Side-chain swaps in a nanobody against Hfq

The nanobody covered a largely hydrophobic helix face and a neighbouring strand on Hfq, an RNA-binding protein from Acidobacteriota. All structures and changes in binding described here were computed, not measured.

Target: MNKPSSGTINIQDPFFYQLRKESKTVHLYLLSGKRLTGVIRRFDRFSVILENHGQEQLVYKHAVASIAPVSAFPDKTQPDEPEI

Starting nanobody: QVQLVESGGGPVEAGGSLRLSCAASGRTSGIYLMAWFRQAPGKEREFLSVLFWSSGSASIADSVKGRFTMSRDPAKITVYLQMNGLKPEDTAVYYCAAGSGISLQGSGWYPAADDWGQGTQVTVSS

A model of the two together, with the target as the first chain:
């Protein structure tokens, strides 16, 4: 049975700390195939609090396949993507 | 596309030191982290260190902590791996990687590298 990580993850903690400190918008790619977008406000060993449009949601780390900031620097955006 | 060029490898006597460099060029705006890996003959690739670009904060694998240090040149998109107290078991091809995030692989989190260098050989003689 796979368990969530119960210990400190050396790469994970500094990554989340920096993203929270910088208030970077991130994409969280879930194992389900869904993508979440928002700013990391808090995190602990098990979870992340992601804020989007003023709403916070709890996301368990074991549900996340990957996390990346939308851009470390200004990047080419896809300005033609419609909002639905 | 990011191009990564490693340098500074070569032969070295046991107990010696080397400083590896990795310079990034091309579309570097997406780089959030850079990392060092190594692969010895017949072994799986080993994650050694990662540096988060905007803060300069680095993490080092326990297997080489105290001997290896990762750093950067803030004026360039270049990272270094300072390797001290080298041992024959450090003989490997050392790879630089760059990316924007982290991904879950098995039970651990690793750099989600988008780009890799060609590697630089380090050979430690006894």
């Amino acid at each position: 049975m796979n368990k969530p990580s119960s210990g400190t993850i050396n790469i994970q903690d500094p990554f989340f700390y920096q993203l929270r400190k910088e208030s970077k918008t991130v994409h969280l790619y879930l194992l389900s195939g869904k993508r979440l977008t928002g700013v990391i406000r808090r995190f602990d060993r098990f979870s992340v609090i992601l804020e989007n449009h003023g709403q916070e949601q709890l996301v368990y780390k074991h549900a996340v396949a990957s996390i990346a900031p939308v851009s470390a620097f200004p990047d080419k955006t896809q300005p033609d993507e419609p909002e639905i | 596309q990011v191009q990564l060029v490693e340098s500074g490898g070569g032969p070295v006597e046991a107990g010696g030191s080397l400083r590896l460099s990795c310079a990034a060029s091309g579309r570097t705006s997406g780089i959030y982290l850079m990392a060092w890996f190594r692969q010895a003959p017949g072994k799986e690739r080993e994650f050694l260190s990662v540096l988060f670009w905007s803060s300069g904060s680095a993490s080092i694998a326990d297997s080489v902590k105290g001997r290896f240090t990762m750093s950067r040149d803030p004026a360039k998109i270049t990272v270094y791996l300072q390797m001290n107290g080298l041992k024959p078991e450090d003989t490997a091809v050392y790879y630089c990687a760059a990316g924007s995030g982290i991904s879950l692989q098995g039970s651990g989190w690793y750099p989600a590298a988008d780009d890799w260098g060609q590697g630089t050989q380090v050979t430690v003689s006894s």

Residues are numbered sequentially along each chain, not by an antibody scheme, and target residues are marked as Hfq's. The binder's CDR1 and CDR2 loops lay against the helix from Hfq I11 to E22, while CDR3 paired its backbone with the strand at Hfq A65 and I67. Each mutant was made from the best design so far and compared with it.

Mutant 1. Q105R + Y110G + D114G changed CDR3, where Q105 and D114 had no stable contact and Y110 only grazed Hfq I11. The predicted gain was large, making this the best design so far. R105 packed against Hfq L31, H62 and A65 and hydrogen-bonded to the backbone of Hfq K61 and V64. Neither glycine made a lasting contact, but the binder shifted, bringing its L33 onto Hfq F15 and its V50 and S59 onto Hfq P14. Arginine's reach and hydrogen-bond donors may have helped, though no swap can be credited alone.

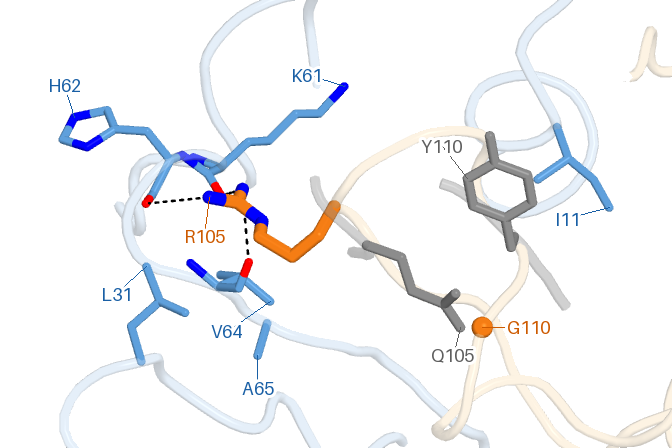
Q105R and Y110G near Hfq I11, L31, K61, H62, V64 and A65, with old side chains gray, new ones orange and target residues blue. The close-ups each come from a single predicted structure, whose polar contacts are dashed; the text follows the consensus of the predictions, so the two can differ.

Mutant 2. G30Q added a side chain in CDR1, where the glycine had brushed Hfq A72. Predicted affinity hardly moved, and the swap was not kept. The pose shifted, but Q30 also merely brushed Hfq A72, apparently finding little to hold.

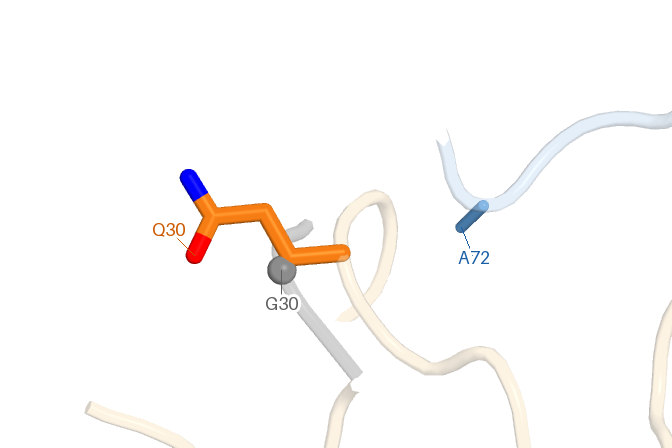
G30Q beside Hfq A72.

Mutant 3. S29I + S54Y + I102W touched all three loops. S29 had skimmed Hfq A72 and F73, S54 had hydrogen-bonded to Hfq E22, and I102 had packed against Hfq I11, Q12 and F15 while pairing backbones with Hfq I67. The mutant scored far below the best design so far and was dropped. No reliable complex was modelled. Tryptophan may have crowded the space between helix and strand, or tyrosine may have been too long to preserve the serine's bond.

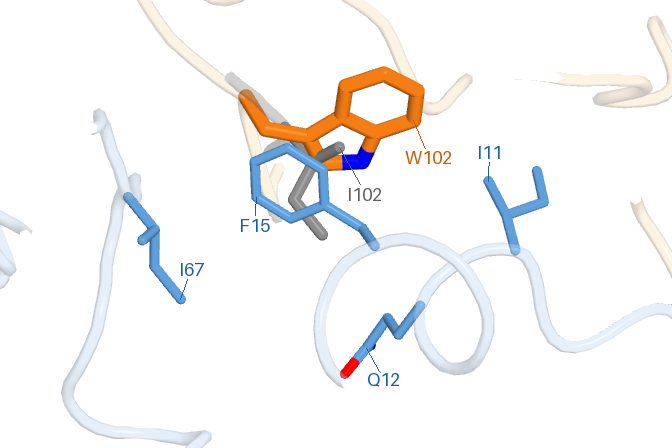
I102W with Hfq I11, Q12, F15 and I67.

Mutant 4. F52R replaced a CDR2 ring that rested on Hfq P14, F15 and Q18. A large predicted loss ruled it out, and its placement on the target was uncertain. A flexible, charged chain probably could not substitute for a flat hydrophobic ring, even with the acidic Hfq E22 nearby.

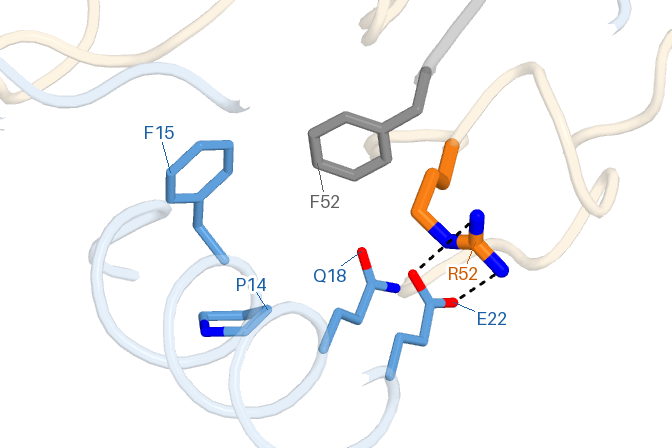
F52R with Hfq P14, F15, Q18 and E22.

Mutant 5. G101A added a methyl group in CDR3, where the glycine lay lightly against Hfq F15, I67 and A68. The modelled interaction got much weaker, and the glycine stayed. No dependable pose emerged. There may be no room for a side chain here, or the loop may need a backbone shape that glycine adopts most easily.

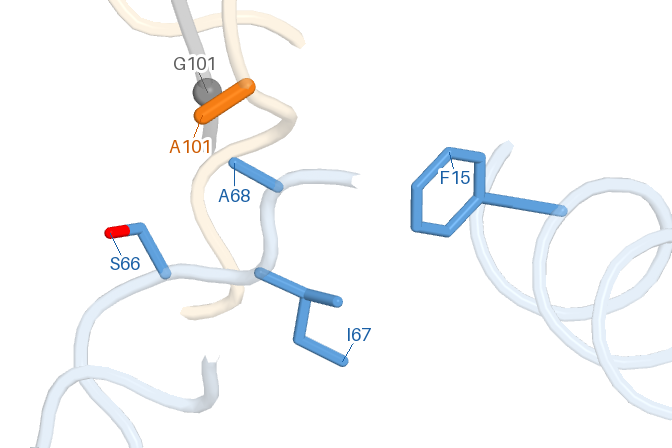
G101A with Hfq F15, S66, I67 and A68.

Mutant 6. In L33I + A58T + R105A, the CDR1 leucine had packed against Hfq F15, A58 in CDR2 had no stable contact, and R105 had held the patch around Hfq L31, H62 and A65. The mutant scored about level and was not adopted. I33 still met Hfq F15, T58 found no partner, and A105 traded the arginine's contacts for a backbone bond to Hfq A65. The swaps may have been individually neutral or may have offset one another.

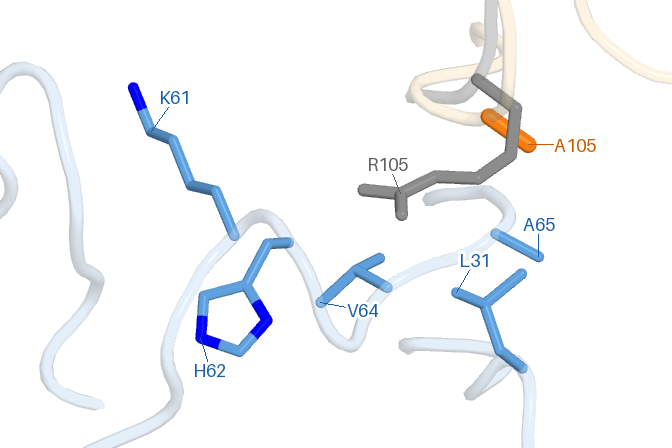
R105A with Hfq L31, K61, H62, V64 and A65.

Mutant 7. S59I enlarged a CDR2 serine that sat against Hfq P14. Predicted affinity decreased, so the serine was retained. I59 reached both Hfq I11 and P14, but the pose shifted and the binder's V50 lost Hfq P14. The added bulk may have displaced packing that already fitted well.

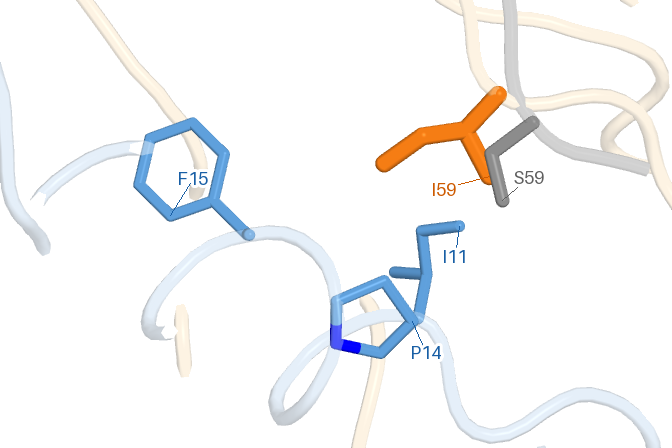
S59I with Hfq I11, P14 and F15.

Mutant 8. I102L + L104R + R105A reworked the CDR3 stretch along the strand. I102 had covered Hfq I11, Q12 and F15, L104 had nestled among Hfq Q12, F16, K61, V64 and I67, and R105 had bonded to the target's backbone. There was no clear predicted change, and the swaps were set aside. L102 lost Hfq Q12 and A105 had no stable contact, but R104 hydrogen-bonded to the backbone of Hfq K61, H62 and V64. Both backbone pairings with the strand survived. The new arginine seems to have taken over much of the old one's role.

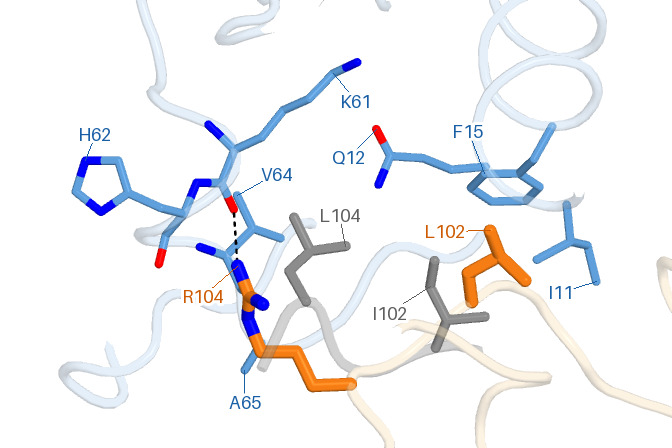
L104R and I102L with Hfq I11, Q12, F15, K61, H62, V64 and A65.

Mutant 9. Y32W + I102L + R105A joined two of those CDR3 swaps to one in CDR1. Y32 had packed against Hfq F15, L19, P69 and A72 and hydrogen-bonded to Hfq E22. The predicted loss was large, and the mutant was discarded. The binder took a different pose, with W32 on Hfq L19, V26 and I67 to P69 and no bond to Hfq E22. L102 packed only against Hfq F15, and A105 had no partner. Tryptophan, larger and lacking the hydroxyl, is a likely cause, although this mutant also had no arginine at 104 or 105.

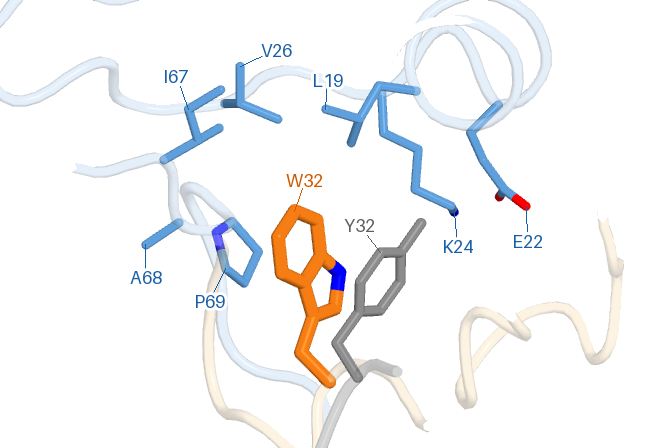
Y32W with Hfq L19, E22, K24, V26, I67, A68 and P69.

Mutant 10. S29N changed the CDR1 serine that skimmed Hfq A72 and F73. The modelled interaction stayed about as strong, and the swap was not kept. N29 only grazed Hfq F73, suggesting that either small polar residue suits this edge of the interface.

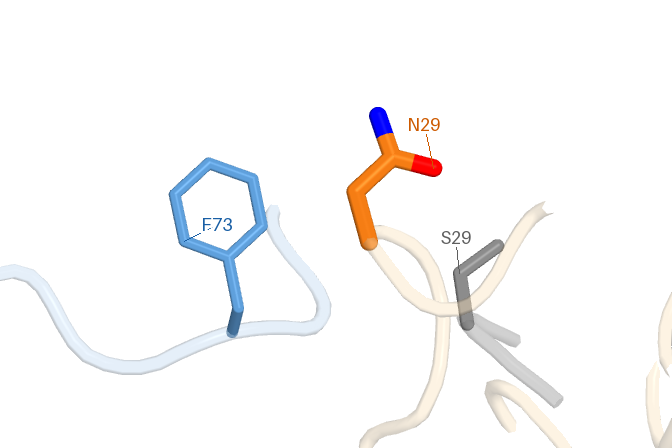
S29N beside Hfq F73.

Mutant 11. S59Q + S103A + L104M altered the serine on Hfq P14, a CDR3 serine lightly touching Hfq A65 and S66, and the leucine lodged against Hfq F16 and V64. Predicted affinity was essentially unchanged, so the best design so far stood. Q59 stayed on Hfq P14 and A103 packed against Hfq S66, while M104 kept only the backbone bond to Hfq A65. New packing by the binder's F47 and W109 in the shifted pose may have made up for the leucine's lost contacts.

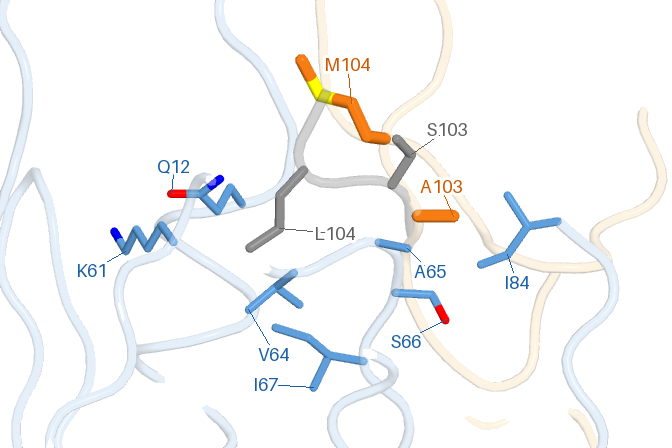
L104M and S103A with Hfq Q12, K61, V64, A65, S66 and I67.

Mutant 12. Y32W + L33M + V50Q replaced three residues facing the helix: Y32 on Hfq F15, L19 and E22, L33 on Hfq F15, and V50 on Hfq I11 and P14. It scored far below the best design so far and was rejected. No trustworthy pose was found. This second loss involving W32 added to the suspicion, but a polar glutamine on hydrophobic Hfq I11 could also have been costly.

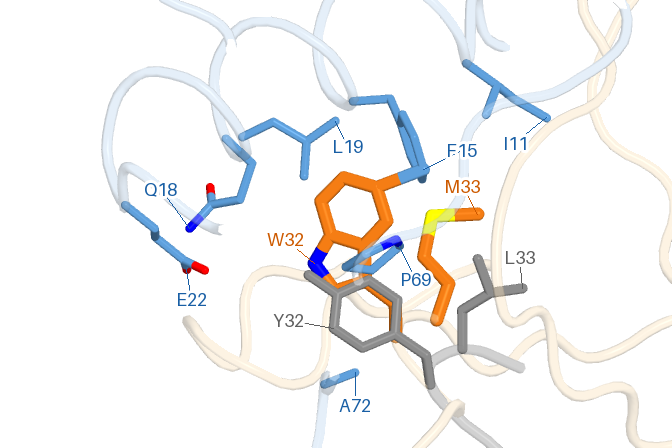
Y32W and L33M with Hfq I11, F15, Q18, L19, E22 and P69.

Mutant 13. In S29V + S55E + G108T, S55 of CDR2 had hydrogen-bonded to Hfq Q18, while S29 had only brushed Hfq A72 and F73, and G108 of CDR3 had brushed Hfq I11. Predicted affinity fell sharply, and none of the swaps was kept. In the shifted pose, V29 grazed Hfq P79, T108 had no stable contact, and E55 lay close to Hfq E22. Repulsion between the two acids, with the lost hydrogen bond, is a plausible explanation.

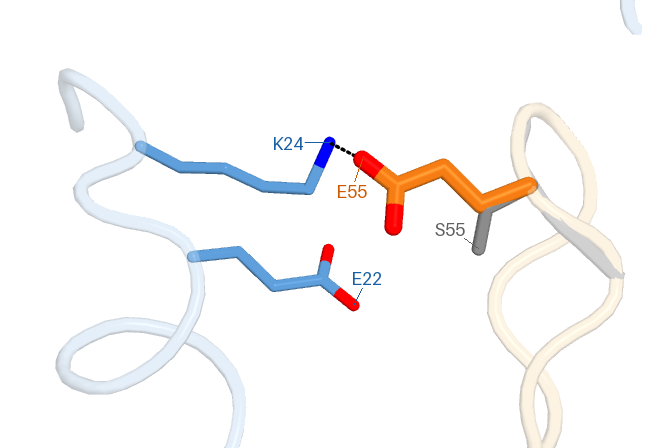
S55E near Hfq E22 and K24, with the old binder laid onto the new pose.

Mutant 14. I102D put an acid in place of the isoleucine packed against Hfq I11, Q12 and F15. The modelled interaction became far weaker, so I102 remained. The complex could not be modelled with confidence. Aspartate would probably lose the hydrophobic packing and pay to bury its charge.

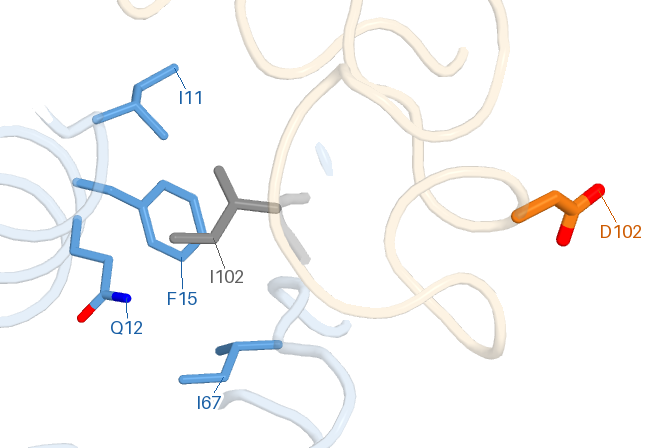
I102D with Hfq I11, Q12, F15 and I67, laid onto the parent design's pose.

Mutant 15. I31T + S55F + S57K changed a CDR1 residue that grazed Hfq A72 and two CDR2 serines that both hydrogen-bonded to Hfq Q18. The result was a large predicted loss, and the mutant was abandoned. Its pose was unresolved. Replacing both small hydroxyl groups with bulky side chains may have disrupted the fit around Hfq Q18.

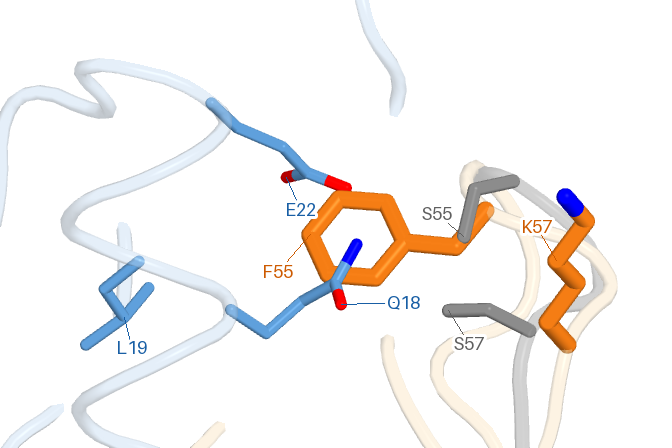
S55F and S57K with Hfq Q18, L19 and E22, laid onto the parent design's pose.

Mutant 16. G30N + L33K + S57D replaced the glycine near Hfq A72, the leucine on Hfq F15 and a serine bonded to Hfq Q18. This mutant scored far lower and was not carried forward. It had no convincing pose. Since position 30 had accepted glutamine, the new charges are likelier causes, particularly lysine against the hydrophobic Hfq F15.

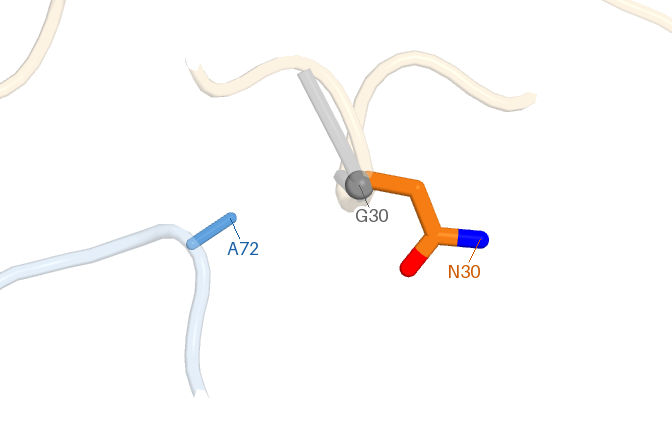
G30N beside Hfq A72, laid onto the parent design's pose.

Mutant 17. L33I alone changed the branching of the side chain on Hfq F15. Predicted affinity increased, and this became the best design so far. I33 kept the same partner, while packing against Hfq I67 passed from the binder's L104 to I102. The contacts do not clearly explain the gain, though isoleucine may fit more snugly. In hindsight, A58T or R105A probably masked this benefit in mutant 6.

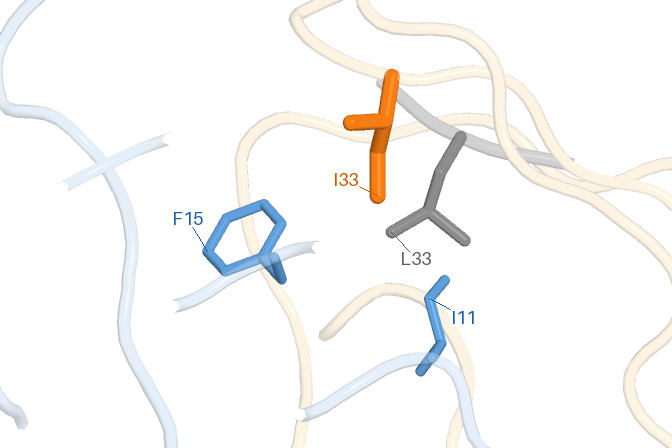
L33I with Hfq I11 and F15.

Mutant 18. In S57G + S103T + R105A, S57 had by now only light contact with Hfq Q18, as did S103 with Hfq A65 and S66, while R105 packed against Hfq L31 and A65. The modelled interaction got weaker, and the swaps were dropped. G57 grazed Hfq E81, T103 behaved like the serine, and A105 only brushed Hfq V64 and A65. Losing the arginine's packing is a likely reason, though that swap was never tested alone.

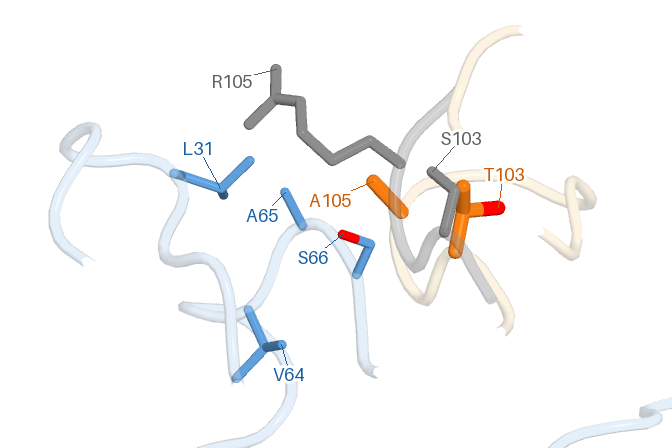
R105A and S103T with Hfq L31, V64, A65 and S66.

The best design overall was mutant 17, carrying L33I + Q105R + Y110G + D114G. It scored far above the starting nanobody, and its interface was predicted with moderate confidence.

Final nanobody: QVQLVESGGGPVEAGGSLRLSCAASGRTSGIYIMAWFRQAPGKEREFLSVLFWSSGSASIADSVKGRFTMSRDPAKITVYLQMNGLKPEDTAVYYCAAGSGISLRGSGWGPAAGDWGQGTQVTVSS

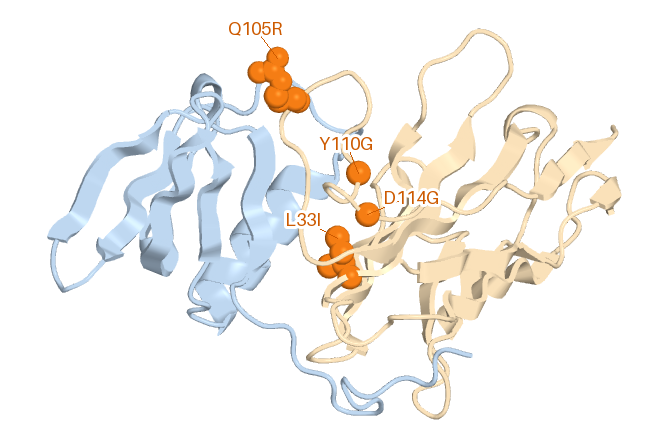
The final complex, with Hfq pale blue, the nanobody pale orange and side chains that differ from the start as orange spheres.

On this target, the predictions favor close hydrophobic cover of Hfq I11, P14 and F15, supplied by the binder's Y32, I33, V50, F52 and I102. Along the polar edge of the helix, they favor hydroxyl groups, with Y32 and S54 bonding to Hfq E22 and small serines near Hfq Q18. At the strand, they favor glycine at binder position 101, backbone pairing from 102 and 104 to Hfq I67 and A65, and probably an arginine at 105 or 104 reaching the patch around Hfq A65.

The clearest things to avoid, each a predicted loss on its own, are a charged residue at binder position 52 or 102, even a methyl group at 101, and isoleucine at 59. Combined swaps also argue, less firmly, against tryptophan at 32 or 102, lysine at 33, and bulky or acidic residues near Hfq Q18 and E22.